A glutamine on a short loop between two strands marks this site on a nuclear transport factor 2 family protein from an unclassified Mycobacterium. Around it lie exposed strand backbone and helices bearing hydrophobic side chains.

The target sequence was: MEADKEQIAEVLIRYAIGIDSKDWPLLRSCWTDEIDVDYQQLGRFTSADALTEVMARLHENMGPTYHRLSNFVIDIDEVGDRATVRSYVHAVLMLQPGDSTNWVDALGHYDDVFVRTADGWRISERVSRTARTLTGGDLAAAAAAAGVEGLE

The starting minibinder, 90 residues long, was: MKVEFIRPDKVVKKGEAKSPKELAEIAKELAKEVYEEYKETDNFSEDNDVFIPAFIVKLDSGKYYFIQLTRLFGKKEPVVVSFKEYEPKN

Predicted complex (target, then binder):
Amino acid sequence: MEADKEQIAEVLIRYAIGIDSKDWPLLRSCWTDEIDVDYQQLGRFTSADALTEVMARLHENMGPTYHRLSNFVIDIDEVGDRATVRSYVHAVLMLQPGDSTNWVDALGHYDDVFVRTADGWRISERVSRTARTLTGGDLAAAAAAAGVEGLE
Amino acid sequence: MKVEFIRPDKVVKKGEAKSPKELAEIAKELAKEVYEEYKETDNFSEDNDVFIPAFIVKLDSGKYYFIQLTRLFGKKEPVVVSFKEYEPKN
């Protein structure tokens, strides 16, 4: 269904905007309560609440971030209540507010399962596959600037 | 202080620490173990510049910390890049 594909694409966009705007309720709204999400370096999540909390902790002291999703391939099942979705992701994260010299650039793709709920389409499963993560600047200097000096 | 390290929603280490500095040292050692586990997954790639594990740390006092580390691939030691106290919703 073309309307279903538009809604699914909107959920993917909402995911990106939720993170980049640090709008954690908006990010949370993208997911079913119970999930099976493998974010490699962050580990595997079974709760959308836990996923949202970790995302909030990761991003709260960063500068601007830009999660760009593209190249959507959406395949809705015959019943119309599940979809498999491939998307490309390119995320650039400035590690410090007001300073663009320390950054992370991650390129890869998501393989998602969406399910139709009473409130619309939601992500229930994700495997994140990172093709390459690059860094700029000095991550140790960025850690010092981010307030790690409170470790005593 | 008795502490539990959680990643991301399961306890992966229990221990004791006298200070936030000791928590960071435990986190660095745990990050090395997590990296070895990550190497065994089908998501592992030597082409990545960085490995970035994170832990929720629950203290017996009821306090929580979020500790994020980075480790460039190869033999560099993990570096704490975020260490923040927070209060989760109960």
């Amino acid at each position: 269904m073309e309307a279903d594909k538009e809604q699914i694409a909107e959920v993917l966009i909402r995911y990106a905007i939720g993170i980049d705007s640090k709008d954690w309720p908006l990010l949370r709204s993208c997911w079913t309560d119970e999930i099976d999400v493998d974010y490699q370096q962050l580990g595997r999540f079974t709760s959308a609440d836990a996923l949202t909390e970790v995302m909030a902790r990761l991003h709260e002291n960063m500068g601007p971030t830009y999660h760009r999703l593209s190249n959507f391939v959406i395949d809705i099942d015959e019943v119309g209540d599940r979809a498999t979705v491939r998307s490309y992701v390119h995320a650039v994260l400035m590690l410090q507010p007001g300073d663009s010299t320390n950054w992370v650039d991650a390129l890869g793709h998501y393989d998602d399962v969406f399910v139709r709920t009473a409130d619309g389409w939601r992500i229930s499963e994700r495997v994140s596959r990172t093709a390459r993560t690059l860094t700029g600047g000095d991550l140790a200097a960025a850690a010092a600037a981010a307030g790690v000096e409170g470790l005593e | 202080m008795k502490v539990e390290f959680i990643r991301p929603d399961k306890v992966v280490k229990k221990g004791e620490a006298k200070s936030p500095k000791e928590l960071a040292e435990i986190a660095k050692e745990l990050a090395k173990e997590v990296y070895e586990e990550y190497k065994e997954t089908d998501n592992f790639s030597e082409d990545n510049d960085v490995f970035i594990p994170a832990f929720i740390v629950k203290l017996d006092s009821g306090k929580y910390y979020f500790i994020q580390l980075t480790r460039l691939f190869g033999k560099k030691e993990p570096v704490v890049v975020s260490f923040k106290e927070y209060e989760p919703k109960n």

All structures and outcomes here were computed, and none was measured in an experiment. Each step mutated the current lead, the best binder design so far.

The first step changed loop aspartate 47, which grazed target Arg132, to glutamine. With this mutation, binding was predicted to stay about the same. Gln47 rested against Arg132, apparently adding little.

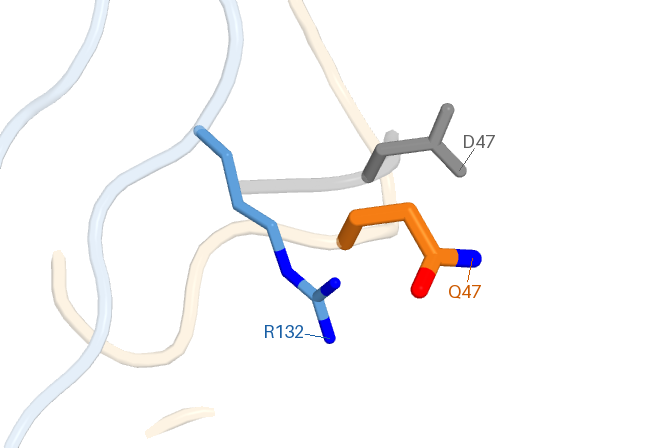
Aspartate 47 to glutamine beside Arg132, with the old side chain gray, the new one orange and target residues blue. These views use one predicted model apiece and draw its polar contacts as dashes; a bond that most other predictions lack is treated as absent in the text.

Loop asparagine 48, hydrogen-bonded to the backbone of target Thr133, was changed to histidine. The variant and the current lead were predicted to bind alike. His48 bonded to the backbone of target Thr130 instead, probably an even trade.

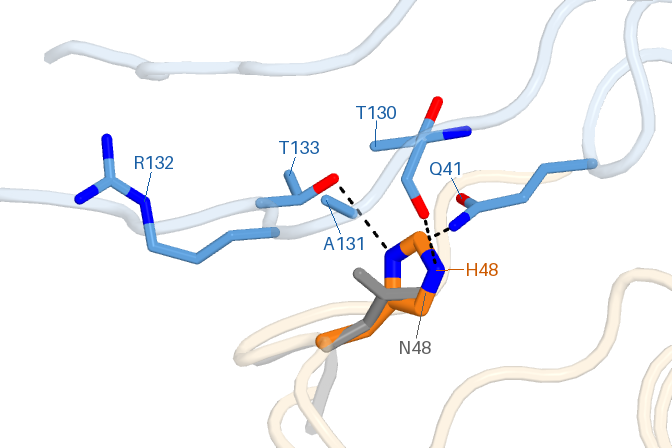
Asparagine 48 to histidine, near target Thr130 and Thr133.

Loop aspartate 42, salt-bridged to target Arg129, became leucine. Against the current lead, the variant lost on predicted affinity. It could not be placed reliably, but leucine cannot pair with a positive charge, which may explain the loss.

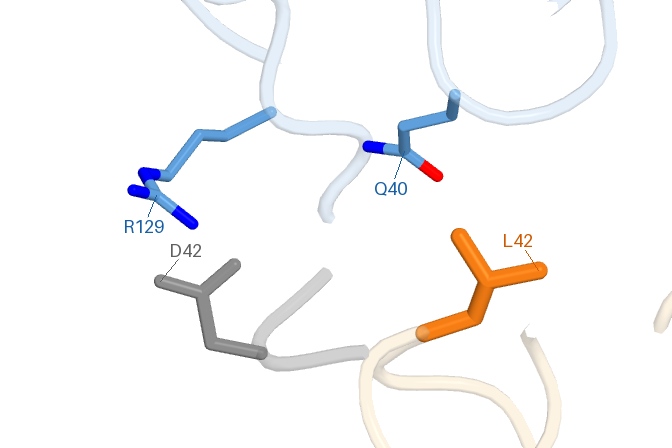
Aspartate 42 to leucine, overlaid on the earlier pose near target Gln40 and Arg129.

Loop proline 8, which lay against target Gly43, Arg44 and Phe45, became glycine. Modelled binding strengthened greatly, and this variant became the current lead. Gly8 made a backbone-to-backbone hydrogen bond with target Leu42, and binder Asp9 gained another with target Arg44, although binder Arg7 lost its bond to target Gln41. Glycine supplies the amide hydrogen that proline lacks, and its flexibility probably let the loop pair with the target strand.

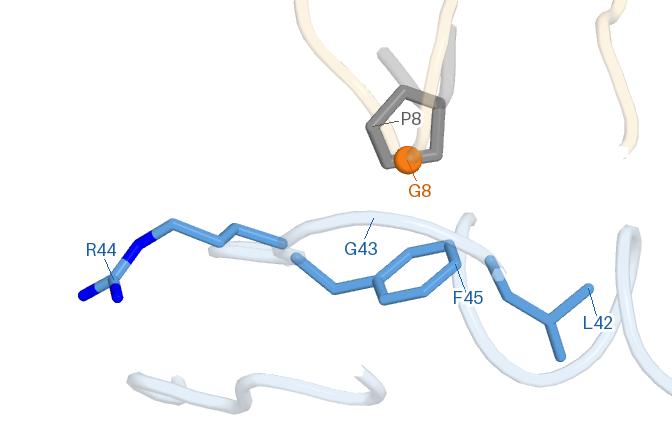
Proline 8 to glycine, along target Leu42 through Phe45.

The next step combined arginine 7 to phenylalanine with phenylalanine 66 to aspartate, both on strands. Arg7 had bonded to the backbone of target Gln40, while Phe66 covered target Val54, Arg57 and Leu58. The predicted outlook was strongly negative. Phe7 lay along target Gln41 through Gly43, and Asp66 salt-bridged Arg57 but left Val54 and Leu58. Uncovering that hydrophobic patch was a plausible cause, though neither mutation was tried alone.

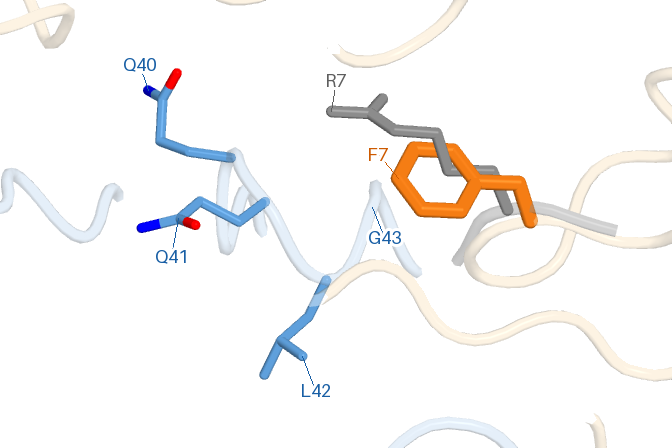
Arginine 7 to phenylalanine, along target Gln40 through Gly43.

Two loop mutations followed, aspartate 9 to leucine and aspartate 49 to glutamate. Asp9 had hydrogen-bonded to target Arg44, Thr46 and Ser47, and Asp49 to target Thr133. Once both were made, the computed interaction was severely undermined. No dependable pose emerged. Leucine cannot make aspartate's side-chain hydrogen bonds, but either mutation could have been responsible.

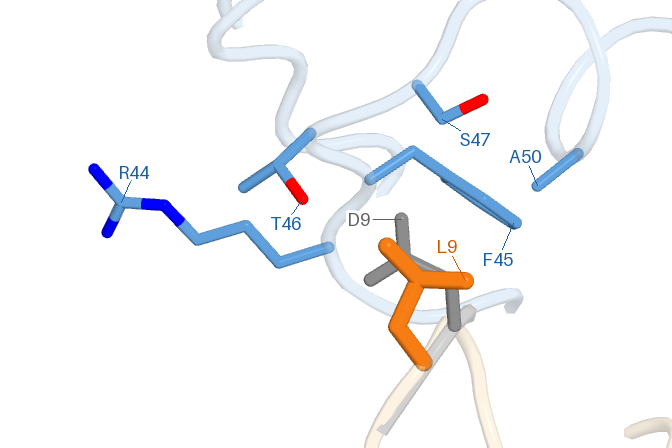
Aspartate 9 to leucine, near target Arg44 through Ser47.

Glycine 8, paired with the backbone of target Leu42, was changed to tyrosine. With tyrosine there, binding was predicted to weaken sharply. The binder's placement became uncertain. Since tyrosine also has an amide hydrogen, glycine's small size or backbone freedom probably mattered too.

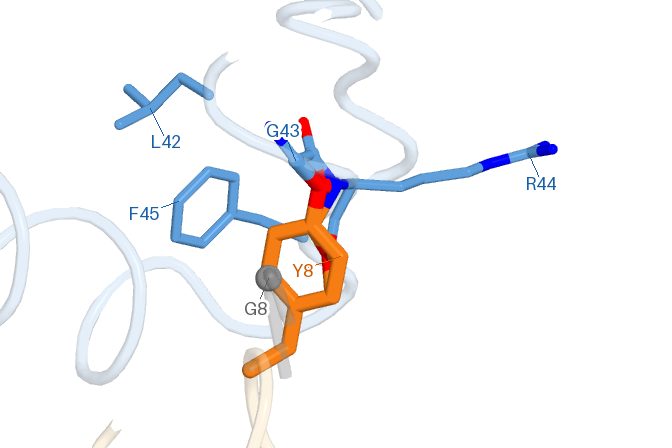
Glycine 8 to tyrosine, beside target Leu42 through Phe45.

Phenylalanine 66 to lysine came with serine 82 to isoleucine. Phe66 sat on the target helix around Leu58, while Ser82, on the next binder strand, had no lasting contact. The variant was predicted to bind far more weakly than the current lead. Its pose was unresolved, but another large loss involving a charge at position 66 suggested a need for hydrophobic cover, without proving it.

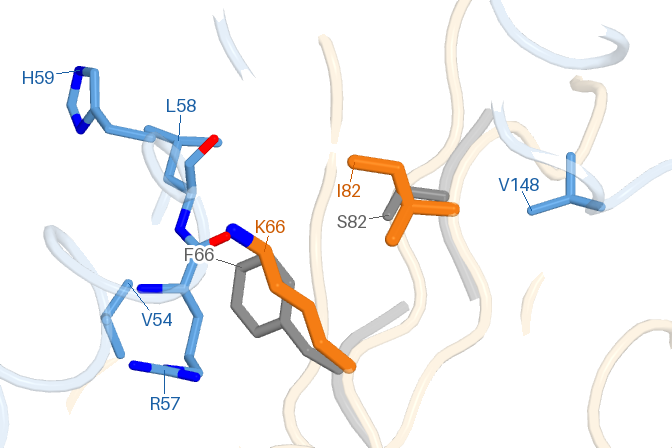
Phenylalanine 66 to lysine and serine 82 to isoleucine, overlaid on the earlier pose near target Val54, Arg57, Leu58 and Val148.

Strand tyrosine 86, resting on target Glu53 and Arg57, became glutamine. This variant fell behind the current lead in predicted affinity. Gln86 kept only Arg57, and although binder Tyr64 gained a hydrogen bond to Glu53, that apparently did not replace the ring's broad surface.

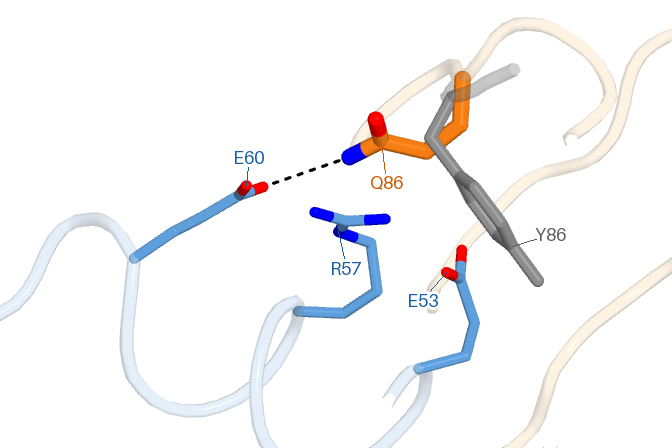
Tyrosine 86 to glutamine, near target Glu53 and Arg57.

Loop phenylalanine 73, which had no consistent target contact, became lysine. Binding was expected to strengthen, and the variant became the current lead. Lys73 found no steady partner either, so the contacts did not explain the gain.

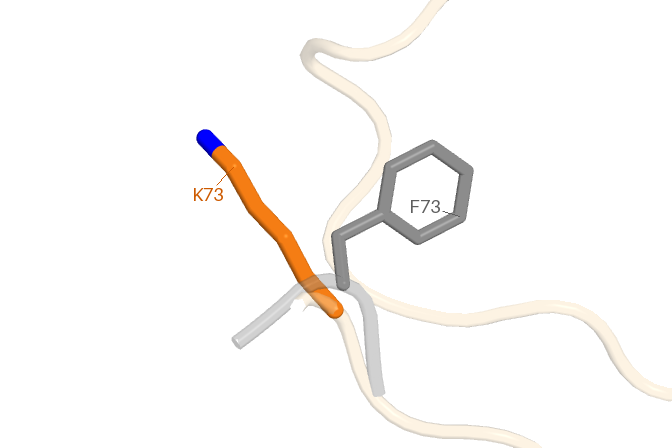
Phenylalanine 73 to lysine, with no target residue close enough to draw.

Arginine 7 to tyrosine was paired with lysine 84 to glutamate. Arg7 had engaged target Gln40 and Gly43, and strand residue Lys84 skimmed target Asn61. The computed outlook was neutral. Tyr7 bonded to the backbones of target Gln40 and Gln41, while Glu84 stayed peripheral. A ring thus seemed tolerable at position 7, casting further suspicion on the earlier Asp66.

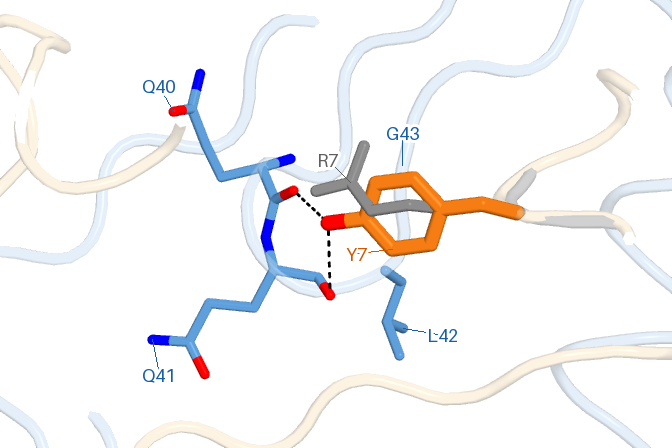
Arginine 7 to tyrosine, along target Gln40 through Gly43.

Next came asparagine 43 to aspartate, in a loop, and isoleucine 52 to methionine, on a strand. Asn43 had contacted target Gln40, Arg129 and Thr130, and the Ile52 backbone bonded to target Gln41. With both made, predicted binding was preserved. Asp43 formed a salt bridge with Arg129 and a hydrogen bond with Gln40 but lost one with Thr130, perhaps balancing out. Met52 kept the backbone bond.

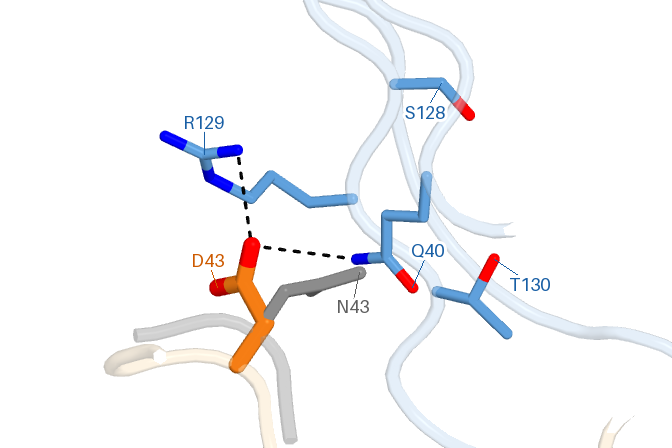
Asparagine 43 to aspartate, near target Gln40, Arg129 and Thr130.

Isoleucine 56 to glutamine accompanied lysine 84 to threonine. Strand residue Ile56 had leaned on target Val54, and Lys84 brushed target Asn61. With these mutations, binding was predicted to hold roughly level. Both contacts survived, suggesting that neither depended on the original side chain.

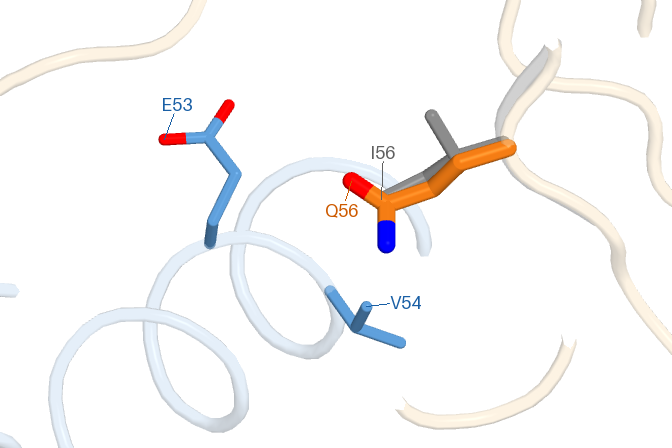
Isoleucine 56 to glutamine, beside target Glu53 and Val54.

Helix proline 20, just reaching target Leu151 and Glu152, became lysine. The variant and the current lead were modelled as binding about equally. Despite some added contacts elsewhere, Lys20 only grazed target Gly150 and Leu151, probably too lightly to matter.

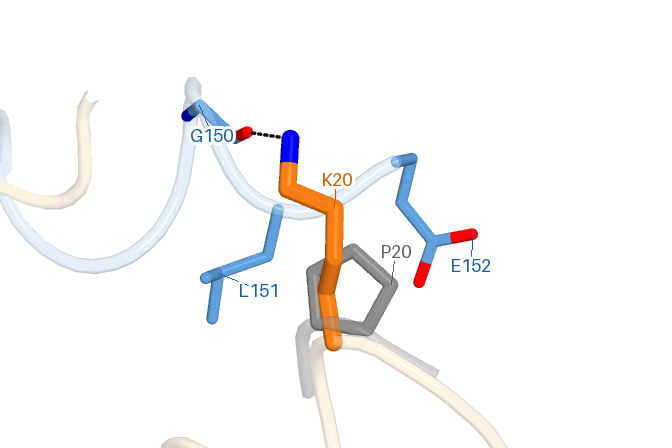
Proline 20 to lysine, near target Gly150 through Glu152.

Strand glutamine 68, lying against target Leu58, became glutamate. The variant roughly tied with the current lead on predicted affinity. Glu68 kept that contact, presumably because the two side chains share a shape.

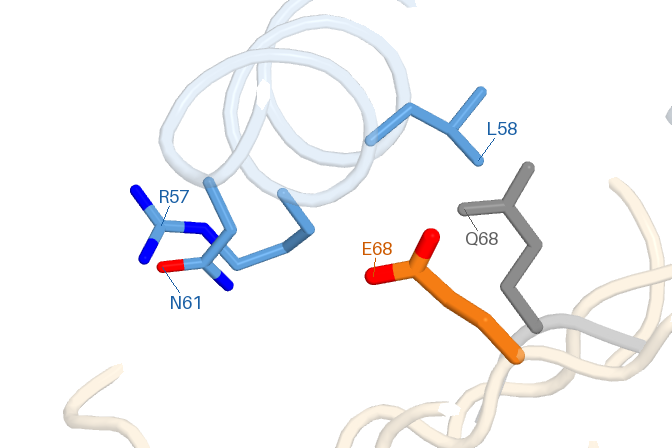
Glutamine 68 to glutamate, near target Arg57, Leu58 and Asn61.

Proline 53 to threonine was combined with threonine 70 to tyrosine. These strand residues had made only glancing contact with target Gln41 and Leu139, respectively. Modelled binding strengthened, making this the current lead. The pose shifted: Thr53 hydrogen-bonded to the Gln41 backbone, Tyr70 settled against Leu139, and binder Tyr38 met target Gln40 and Gln41. The gains apparently outweighed losing contacts with target Arg129, including the salt bridge from binder Asp42, but neither mutation could be credited alone.

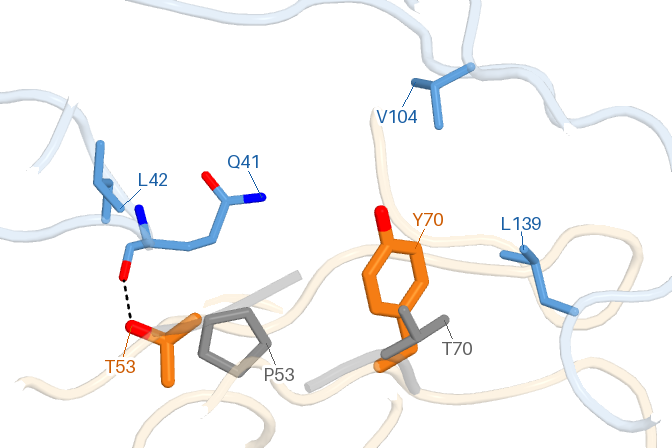
Threonine 70 to tyrosine and proline 53 to threonine, near target Gln41 and Leu139.

Isoleucine 52, now scarcely reaching target Gln41, was changed to methionine alone. The computed interaction stayed about as strong. Met52 brushed target Gln41 and Val104. Binder Asp42 regained its salt bridge while binder Thr53 lost its hydrogen bond, possibly offsetting changes.

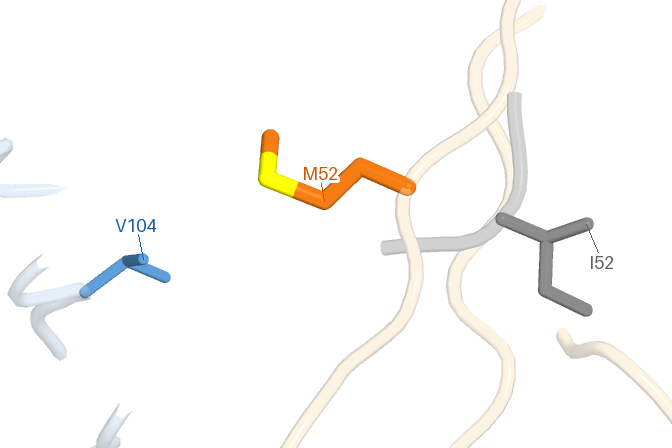
Isoleucine 52 to methionine, beside target Val104.

Threonine 53, bonded to the backbone of target Gln41, became isoleucine. With this mutation, binding was predicted to change little. Ile53 had no stable contact, but binder Asp42 and Asn43 returned to target Arg129. The threonine's hydrogen bond therefore seemed replaceable.

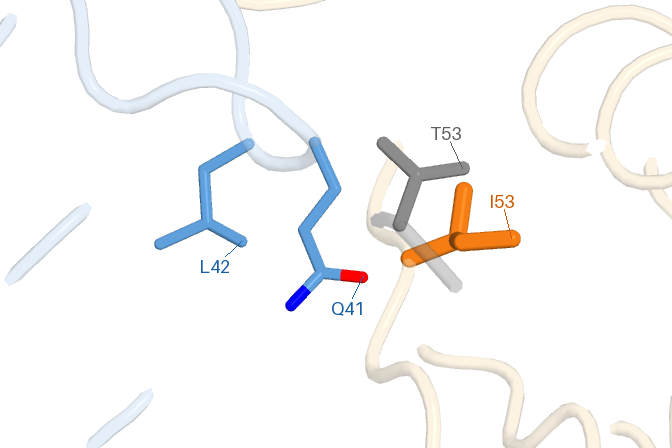
Threonine 53 to isoleucine, near target Gln41 and Leu42.

The best design overall carried proline 8 to glycine, phenylalanine 73 to lysine, proline 53 to threonine and threonine 70 to tyrosine. It was predicted to bind far better than the start, with a confidently modelled interface.

Its sequence was: MKVEFIRGDKVVKKGEAKSPKELAEIAKELAKEVYEEYKETDNFSEDNDVFITAFIVKLDSGKYYFIQLYRLKGKKEPVVVSFKEYEPKN

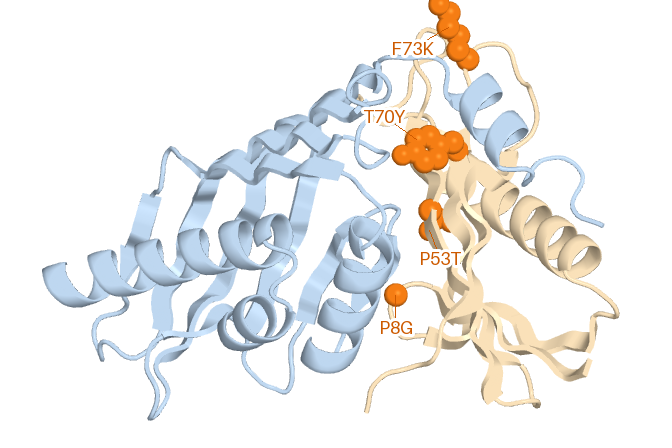
The final complex, with the target pale blue, the binder pale orange and side chains that differ from the start as orange spheres.

The predictions favored a binder loop that paired with the target backbone at Leu42 and Arg44, with glycine at position 8 and probably aspartate at 9. They also favored aromatic side chains on the target helix, with binder Phe66 over Val54, Arg57 and Leu58, and binder Tyr86 against Arg57. Lysine was preferred to phenylalanine at binder position 73, and tyrosine at 70, facing target Leu139, did well alongside either threonine or isoleucine at 53. Polar contacts around target Gln41 and Arg129 appeared partly interchangeable. The binder choices to avoid were proline or tyrosine at 8, leucine at 42, glutamine at 86 and, judging only from paired mutations, a charge at 66 or leucine at 9 together with glutamate at 49.